Engineer: The target is a UPF0033 domain-containing protein from Actinomycetota.

Target sequence: MSVLDCRGQRCPLPVIALARRLPEVEVGEVVRVLADDPAAANDIPAWCRMRGQEYLGATEVDGSPAFDVRRVS

Starting nanobody: QVQLVESGGGLVQAGGSLRLSCAASGSIASFNGLGWYRQAPGKQRELVAVIFSSGLLEYADSVEGRSTISSDNAKNTVYLQLSSLKPEDTAVYYCNALRLLTRRGRDYDKYWGQGTQVTVSS

Co-folded model of the target and the binder:
Amino acid sequence: MSVLDCRGQRCPLPVIALARRLPEVEVGEVVRVLADDPAAANDIPAWCRMRGQEYLGATEVDGSPAFDVRRVS
Amino acid sequence: QVQLVESGGGLVQAGGSLRLSCAASGSIASFNGLGWYRQAPGKQRELVAVIFSSGLLEYADSVEGRSTISSDNAKNTVYLQLSSLKPEDTAVYYCNALRLLTRRGRDYDKYWGQGTQVTVSS
């Protein structure tokens, strides 16, 4: 699992960071995005759906929202 | 239920330009993603451009620098401006809209238009 810390960043910066990191990991690997901008909860799943990557869902890590994305291509 | 209708396709010479329009039957302000895909004969459908509700724009590498996506919420219309067209841009272009239905689940609606043909001659 690769962790991408985007806390304190405003939309769309967490999605830009995710888009840059995902090609750097192996296919099948999970990237966990930490983001506290409320818009990330909509932007990250939408990005996955439009780009054909797998959105695994949201969780919480140390009180911060986290969004898990699996690289599928 | 939202309907999407594309227009603006046609036959154009290489180096030319076209503006594609996608008219929605309802408000586009509620969508989380609005985009254009294309499918050439014998190929898989591929993303061309997308605008997200956050304002993020993304383009396929093959059209970056030669395309602009935009939207007009008052007209419920999404546009794709294509310039410096090449024969390899020949495809059916589809408008697509995505709306997330829940914050936790993977529930979403994805709407497709019927497509508009773009043919680029050499």
């Amino acid at each position: 699992m690769s962790v991408l810390d985007c806390r304190g960043q405003r939309c769309p910066l967490p999605v830009i960071a995710l888009a840059r990191r995902l090609p750097e990991v192996e296919v099948g690997e999970v990237v966990r995005v930490l983001a506290d901008d409320p818009a990330a909860a909509n932007d990250i799943p939408a990005w996955c759906r439009m780009r054909g990557q797998e959105y695994l869902g949201a969780t919480e890590v140390d009180g911060s929202p986290a969004f898990d994305v699996r690289r599928v291509s | 239920q939202v309907q999407l209708v594309e227009s603006g396709g046609g036959l154009v010479q290489a180096g030319g330009s076209l503006r594609l329009s996608c008219a929605a039957s309802g408000s586009i302000a509620s969508f989380n993603g609005l985009g254009w895909y294309r499918q050439a004969p014998g190929k898989q459908r591929e993303l061309v451009a997308v605008i997200f509700s956050s304002g993020l724009l993304e383009y396929a590498d093959s059209v970056e620098g030669r395309s602009t996506i935009s939207s007009d919420n008052a007209k419920n219309t999404v546009y794709l401006q294509l310039s410096s067209l090449k024969p390899e841009d020949t495809a059916v272009y589809y408008c697509n809209a995505l709306r997330l239905l829940t914050r936790r689940g993977r529930d979403y609606d994805k709407y497709w238009g019927q497509g508009t043909q773009v043919t680029v001659s050499s």

Analyst: All the structures and outcomes here are computed, and none is measured.

Engineer: Numbering sequentially along each chain, the first step is Y108Q, in the binder's CDR3. What happens?

Analyst: It is predicted to impair binding severely. Y108 rests against target R49, and with glutamine the model finds no reliable docking arrangement. An aromatic ring offers arginine a broad surface that a small amide probably cannot replace.

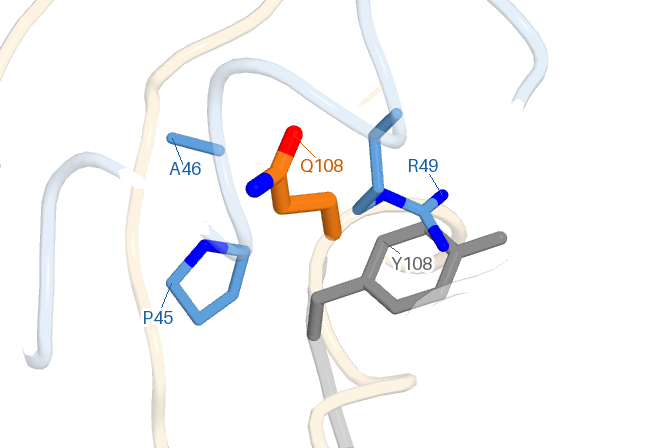
Y108Q near target P45, A46 and R49, with the old side chain gray, the new one orange and target residues blue. Throughout, dashed lines are the polar contacts of just the one model drawn; the discussion ignores those that don't recur across predictions.

Engineer: What about R106P, in the same loop?

Analyst: Predicted binding is again badly impaired. R106 hydrogen bonds to target R49 through its own backbone, and also to the backbone of target L56. The variant's placement is uncertain. Proline removes the long polar side chain and constrains the loop, and either could contribute.

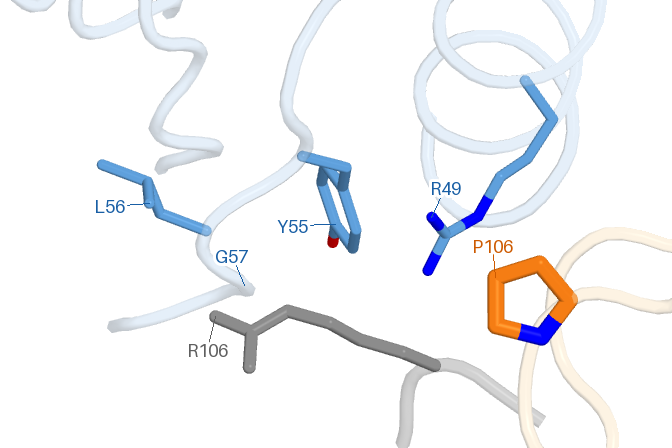
R106P laid onto the earlier design's pose, with target R49, Y55, L56 and G57.

Engineer: And V50K, in CDR2?

Analyst: This mutation is predicted to impair binding sharply, leaving no dependable model of the complex. Binder V50 sits against target M50, and a long, charged lysine likely suits that nonpolar contact poorly.

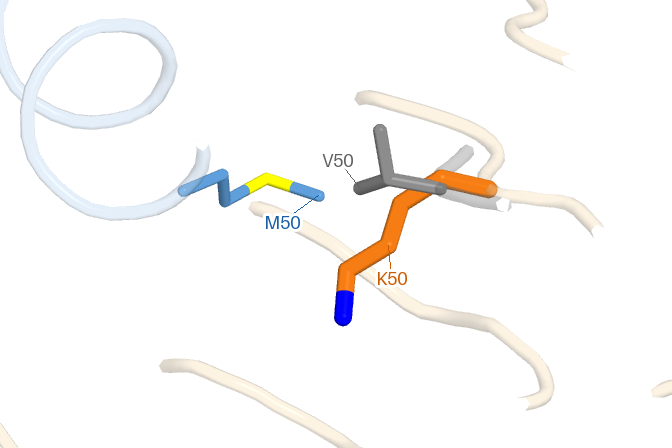
V50K beside target M50.

Engineer: How does G33A fare, in CDR1?

Analyst: It is predicted to improve binding, so it becomes the parent, the design that the next mutation builds on. Glycine only grazes target M50, whereas alanine nestles against it, suggesting that the methyl fills a small gap. The gain comes despite the loss of binder R106's backbone hydrogen bond to target R49.

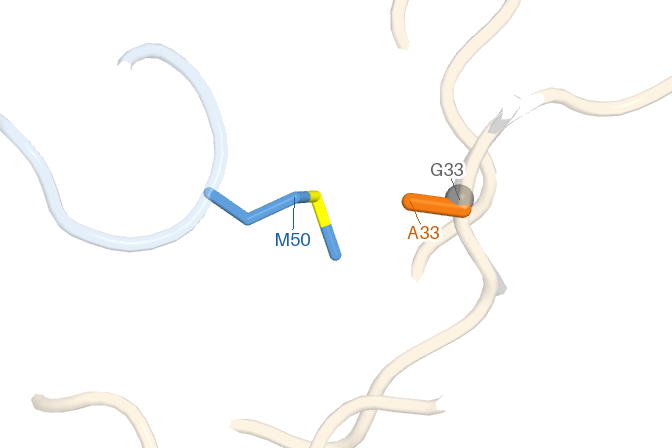
G33A beside target M50.

Engineer: What does G35Y do, two positions along?

Analyst: It is predicted to impair binding greatly. G35 also has only glancing contact with target M50, but tyrosine leaves the docking unresolved. There may be too little room for a ring.

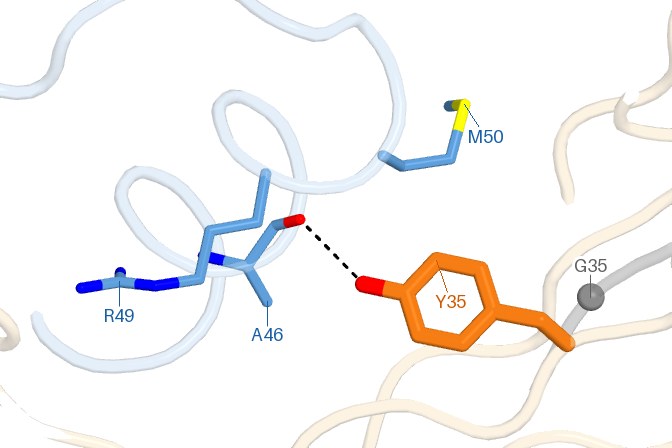
G35Y with target A46, R49 and M50.

Engineer: Next is F52N, in CDR2.

Analyst: The prediction is heavily impaired binding. F52 lies across A46, W47 and M50, a hydrophobic patch on a target helix. Asparagine is too small and polar to cover it in the same way, which may be why no convincing complex emerges.

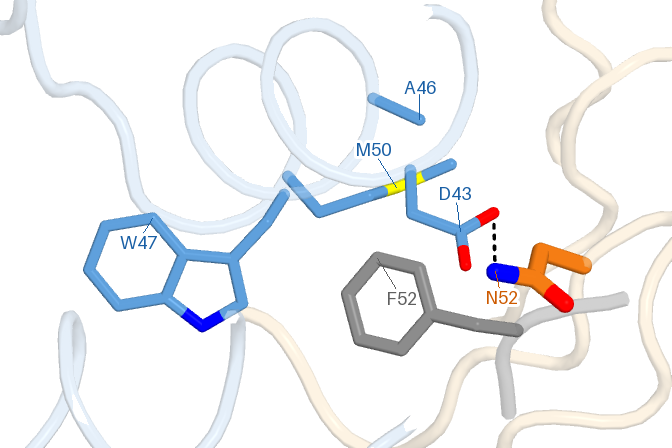
F52N with target D43, A46, W47 and M50.

Engineer: What about L100G, in CDR3?

Analyst: That too is predicted to impair binding severely, with the binder's position left in doubt. L100 leans on target N42 and P45. Glycine gives up that side-chain contact and may also loosen the loop.

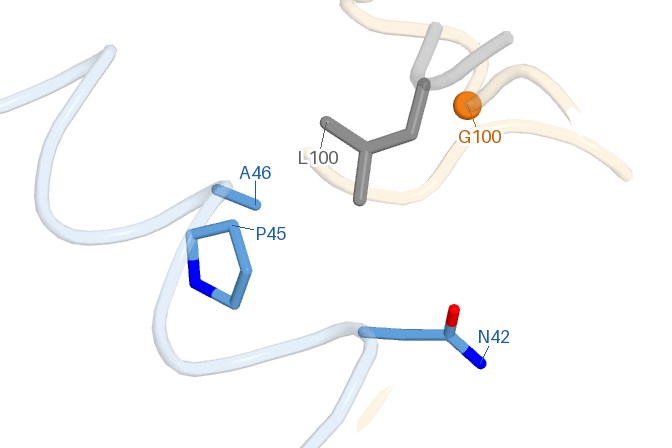
L100G with target N42, P45 and A46.

Engineer: And E58L, in CDR2?

Analyst: Leucine is predicted to impair binding. E58 lies against target W47, hydrogen bonds to it and forms a salt bridge with target R51. Leucine keeps only the nonpolar contact with W47, so the missing polar interactions are a plausible cost. Elsewhere, binder R106 regains its backbone bond to target R49, while binder F52 loses touch with target M50.

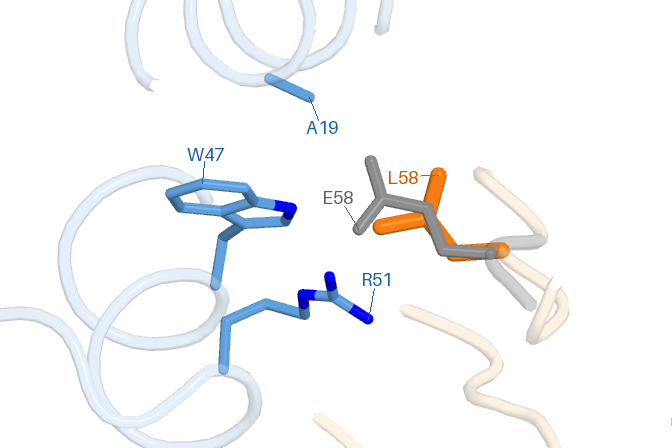
E58L with target A19, W47 and R51.

Engineer: What comes of G105Q, in CDR3?

Analyst: Binding is predicted to be impaired. In the parent, the backbone of G105 hydrogen bonds to target R49. Glutamine makes no lasting target contact, and binder K110 also loses its bond to the R49 backbone. Glycine may permit a loop shape that supports both bonds.

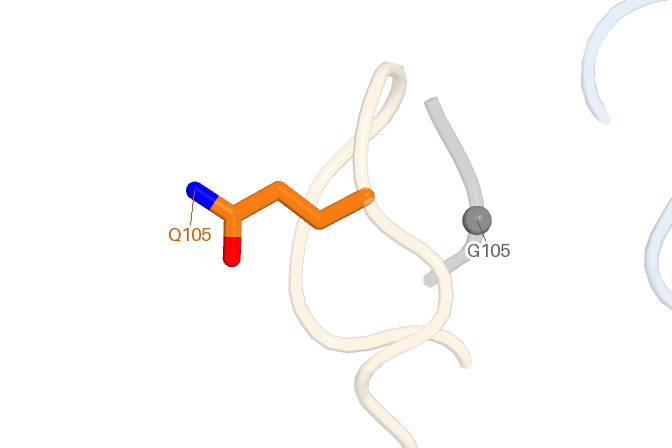
G105Q with the old binder laid onto the new pose and no target residue close enough to draw.

Engineer: Back in CDR1, how about G35R?

Analyst: Arginine is predicted to impair binding drastically. Glycine's faint contact with target M50 gives way to a complex the model cannot settle. Tyrosine and arginine differ in chemistry but share bulk, so crowding is the simplest inference.

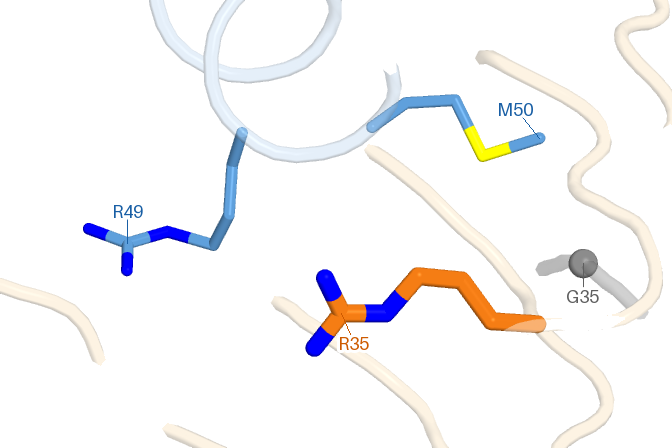
G35R with target R49 and M50.

Engineer: What does R106I give, in CDR3?

Analyst: It is predicted to improve binding, and joins G33A in the parent. By now R106 merely brushes target R49. Isoleucine restores the backbone hydrogen bond to R49 and settles against Y55, on a target strand. Its branched, nonpolar side chain seems to suit that aromatic surface and may steady the loop.

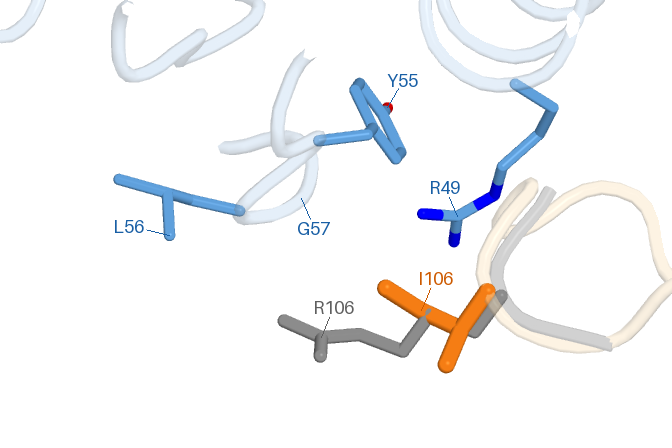
R106I with target R49, Y55, L56 and G57.

Engineer: Returning to CDR2, what about F52W?

Analyst: Tryptophan is predicted to impair binding markedly, and no trustworthy docking remains. It is aromatic like F52, but its double ring may not fit the space over target A46, W47 and M50. Together with asparagine, it suggests that both size and chemistry matter here.

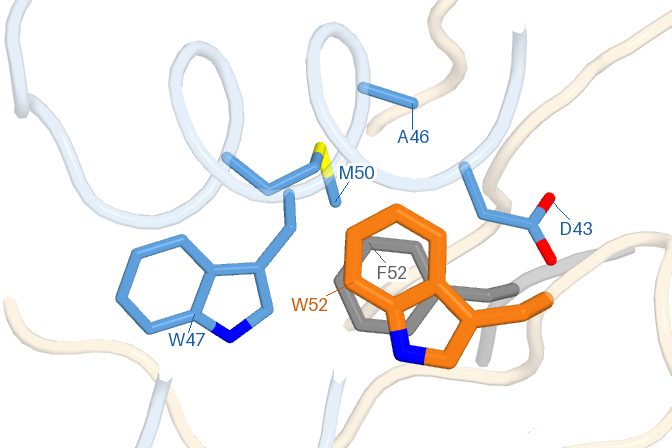
F52W with target D43, A46, W47 and M50.

Engineer: And A33P, in CDR1?

Analyst: A large impairment of binding is predicted. A33 fits against target M50, while the proline variant cannot be placed with confidence. Proline's ring adds bulk and restricts the backbone, possibly distorting CDR1.

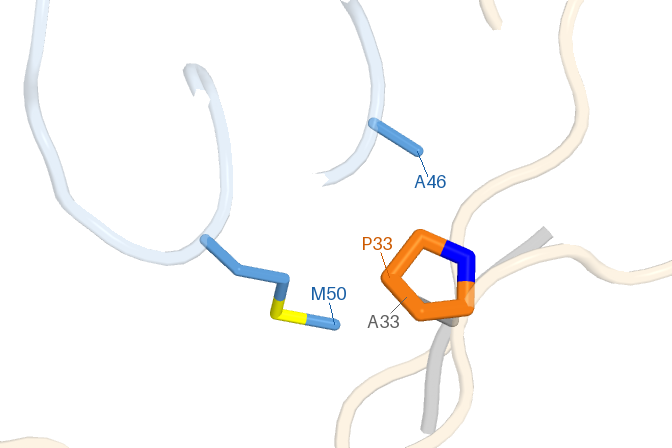
A33P with target A46 and M50.

Engineer: How does E58M fare, in CDR2?

Analyst: It is predicted to impair binding severely. Methionine touches target W47 but gives up glutamate's hydrogen bond to it and the salt bridge with target R51. Binder F52 also parts from target M50, and binder L56 from target I16, although binder S54 gains a hydrogen bond to target D43. Both nonpolar replacements point to the value of glutamate's carboxylate.

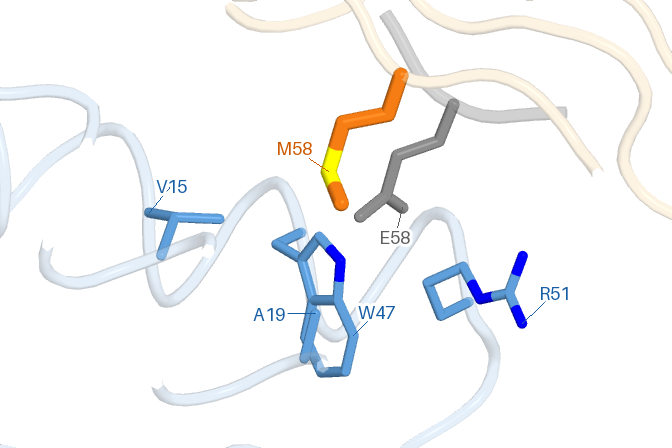
E58M with target V15, A19, W47 and R51.

Engineer: What happens with I106P, in CDR3?

Analyst: Proline is predicted to impair binding relative to the parent. It keeps the backbone hydrogen bond to target R49 but loses isoleucine's contact with target Y55, and binder G105 loses its own bond to R49. Those losses apparently outweigh binder S54 bonding to target D43 and binder R104 reaching target A58.

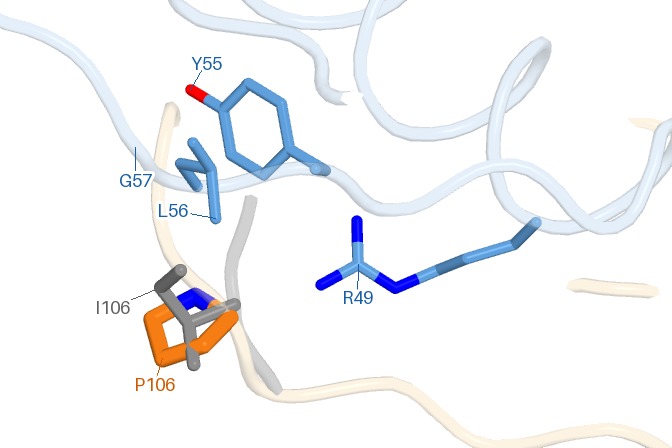
I106P with target R49, Y55, L56 and G57.

Engineer: And A33I, in CDR1?

Analyst: Isoleucine is predicted to impair binding greatly, leaving the binder without a clear placement. Alanine already reaches target M50, and a larger, branched side chain probably overfills the gap. With glycine and proline also less favorable, a methyl appears to be about the size this spot accepts.

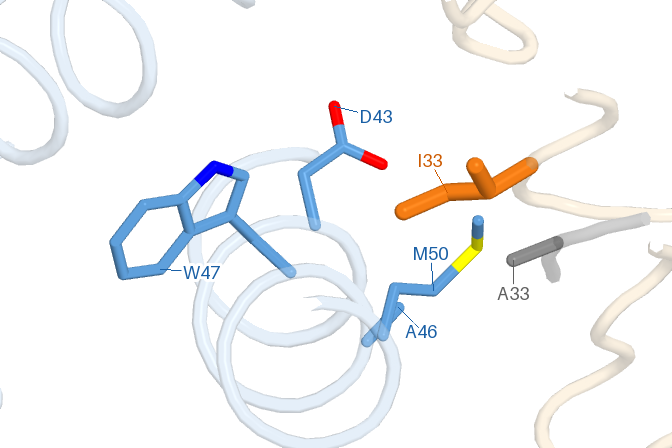
A33I with target D43, A46, W47 and M50.

Engineer: What about F52Y, in CDR2?

Analyst: Tyrosine is predicted to improve binding, and it is kept. Like phenylalanine, it covers target A46, W47 and M50, preserving the single ring that asparagine and tryptophan depart from. Binder S54 gains a hydrogen bond to target D43, but that also appears with E58M and I106P, so the contacts do not fully explain the gain.

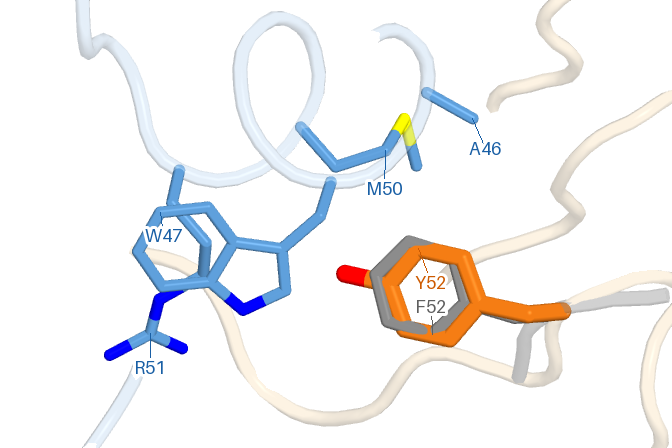
F52Y with target A46, W47, M50 and R51.

Engineer: Which design is best overall?

Analyst: The one carrying G33A, R106I and F52Y. It is predicted to improve binding greatly over the start, and its interface is modelled with confidence.

Final sequence: QVQLVESGGGLVQAGGSLRLSCAASGSIASFNALGWYRQAPGKQRELVAVIYSSGLLEYADSVEGRSTISSDNAKNTVYLQLSSLKPEDTAVYYCNALRLLTRRGIDYDKYWGQGTQVTVSS

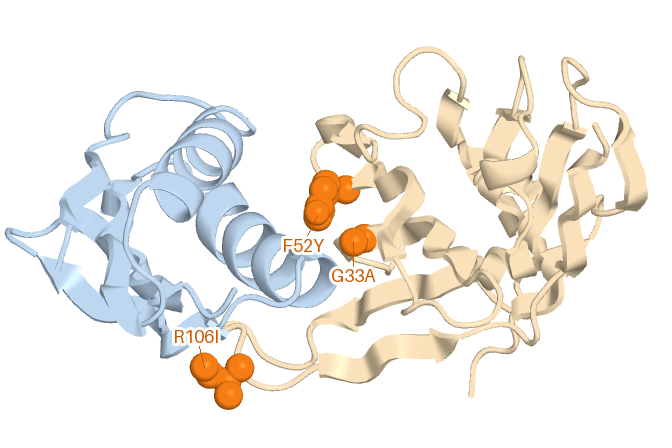
The whole final complex, with the target pale blue, the binder pale orange and the side chains that differ from the start as orange spheres.

Engineer: What does this target want from a binder?

Analyst: The predictions favor a close, mostly nonpolar fit around the helix bearing target A46, W47 and M50. On the binder, that means alanine at 33, valine at 50 and a single aromatic ring at 52, preferably tyrosine, with glycine retained at 35. Binder Y37 and L98 also meet M50, while binder L47 contacts target R51 and binder L56 covers target P12, V15 and I16, though these positions are not varied.

Target R49 is the other focus. It hydrogen bonds with the backbones of binder G105 and I106, accepts a bond to its own backbone from binder K110, and lies against the ring of binder Y108. On either side, the predictions favor hydrophobic side chains, with binder I106 against target Y55 and binder L100 against target N42 and P45. They also favor glutamate at binder 58, which keeps its hydrogen bond to target W47 in the final model, although the salt bridge with R51 no longer appears.

The changes they disfavor on the binder are bulk at 33 or 35, proline at 33 or 106, lysine at 50, a small polar residue or a double ring at 52, and nonpolar replacements at 58. They likewise argue against giving up the leucine at 100, the glycine at 105 or the aromatic ring at 108.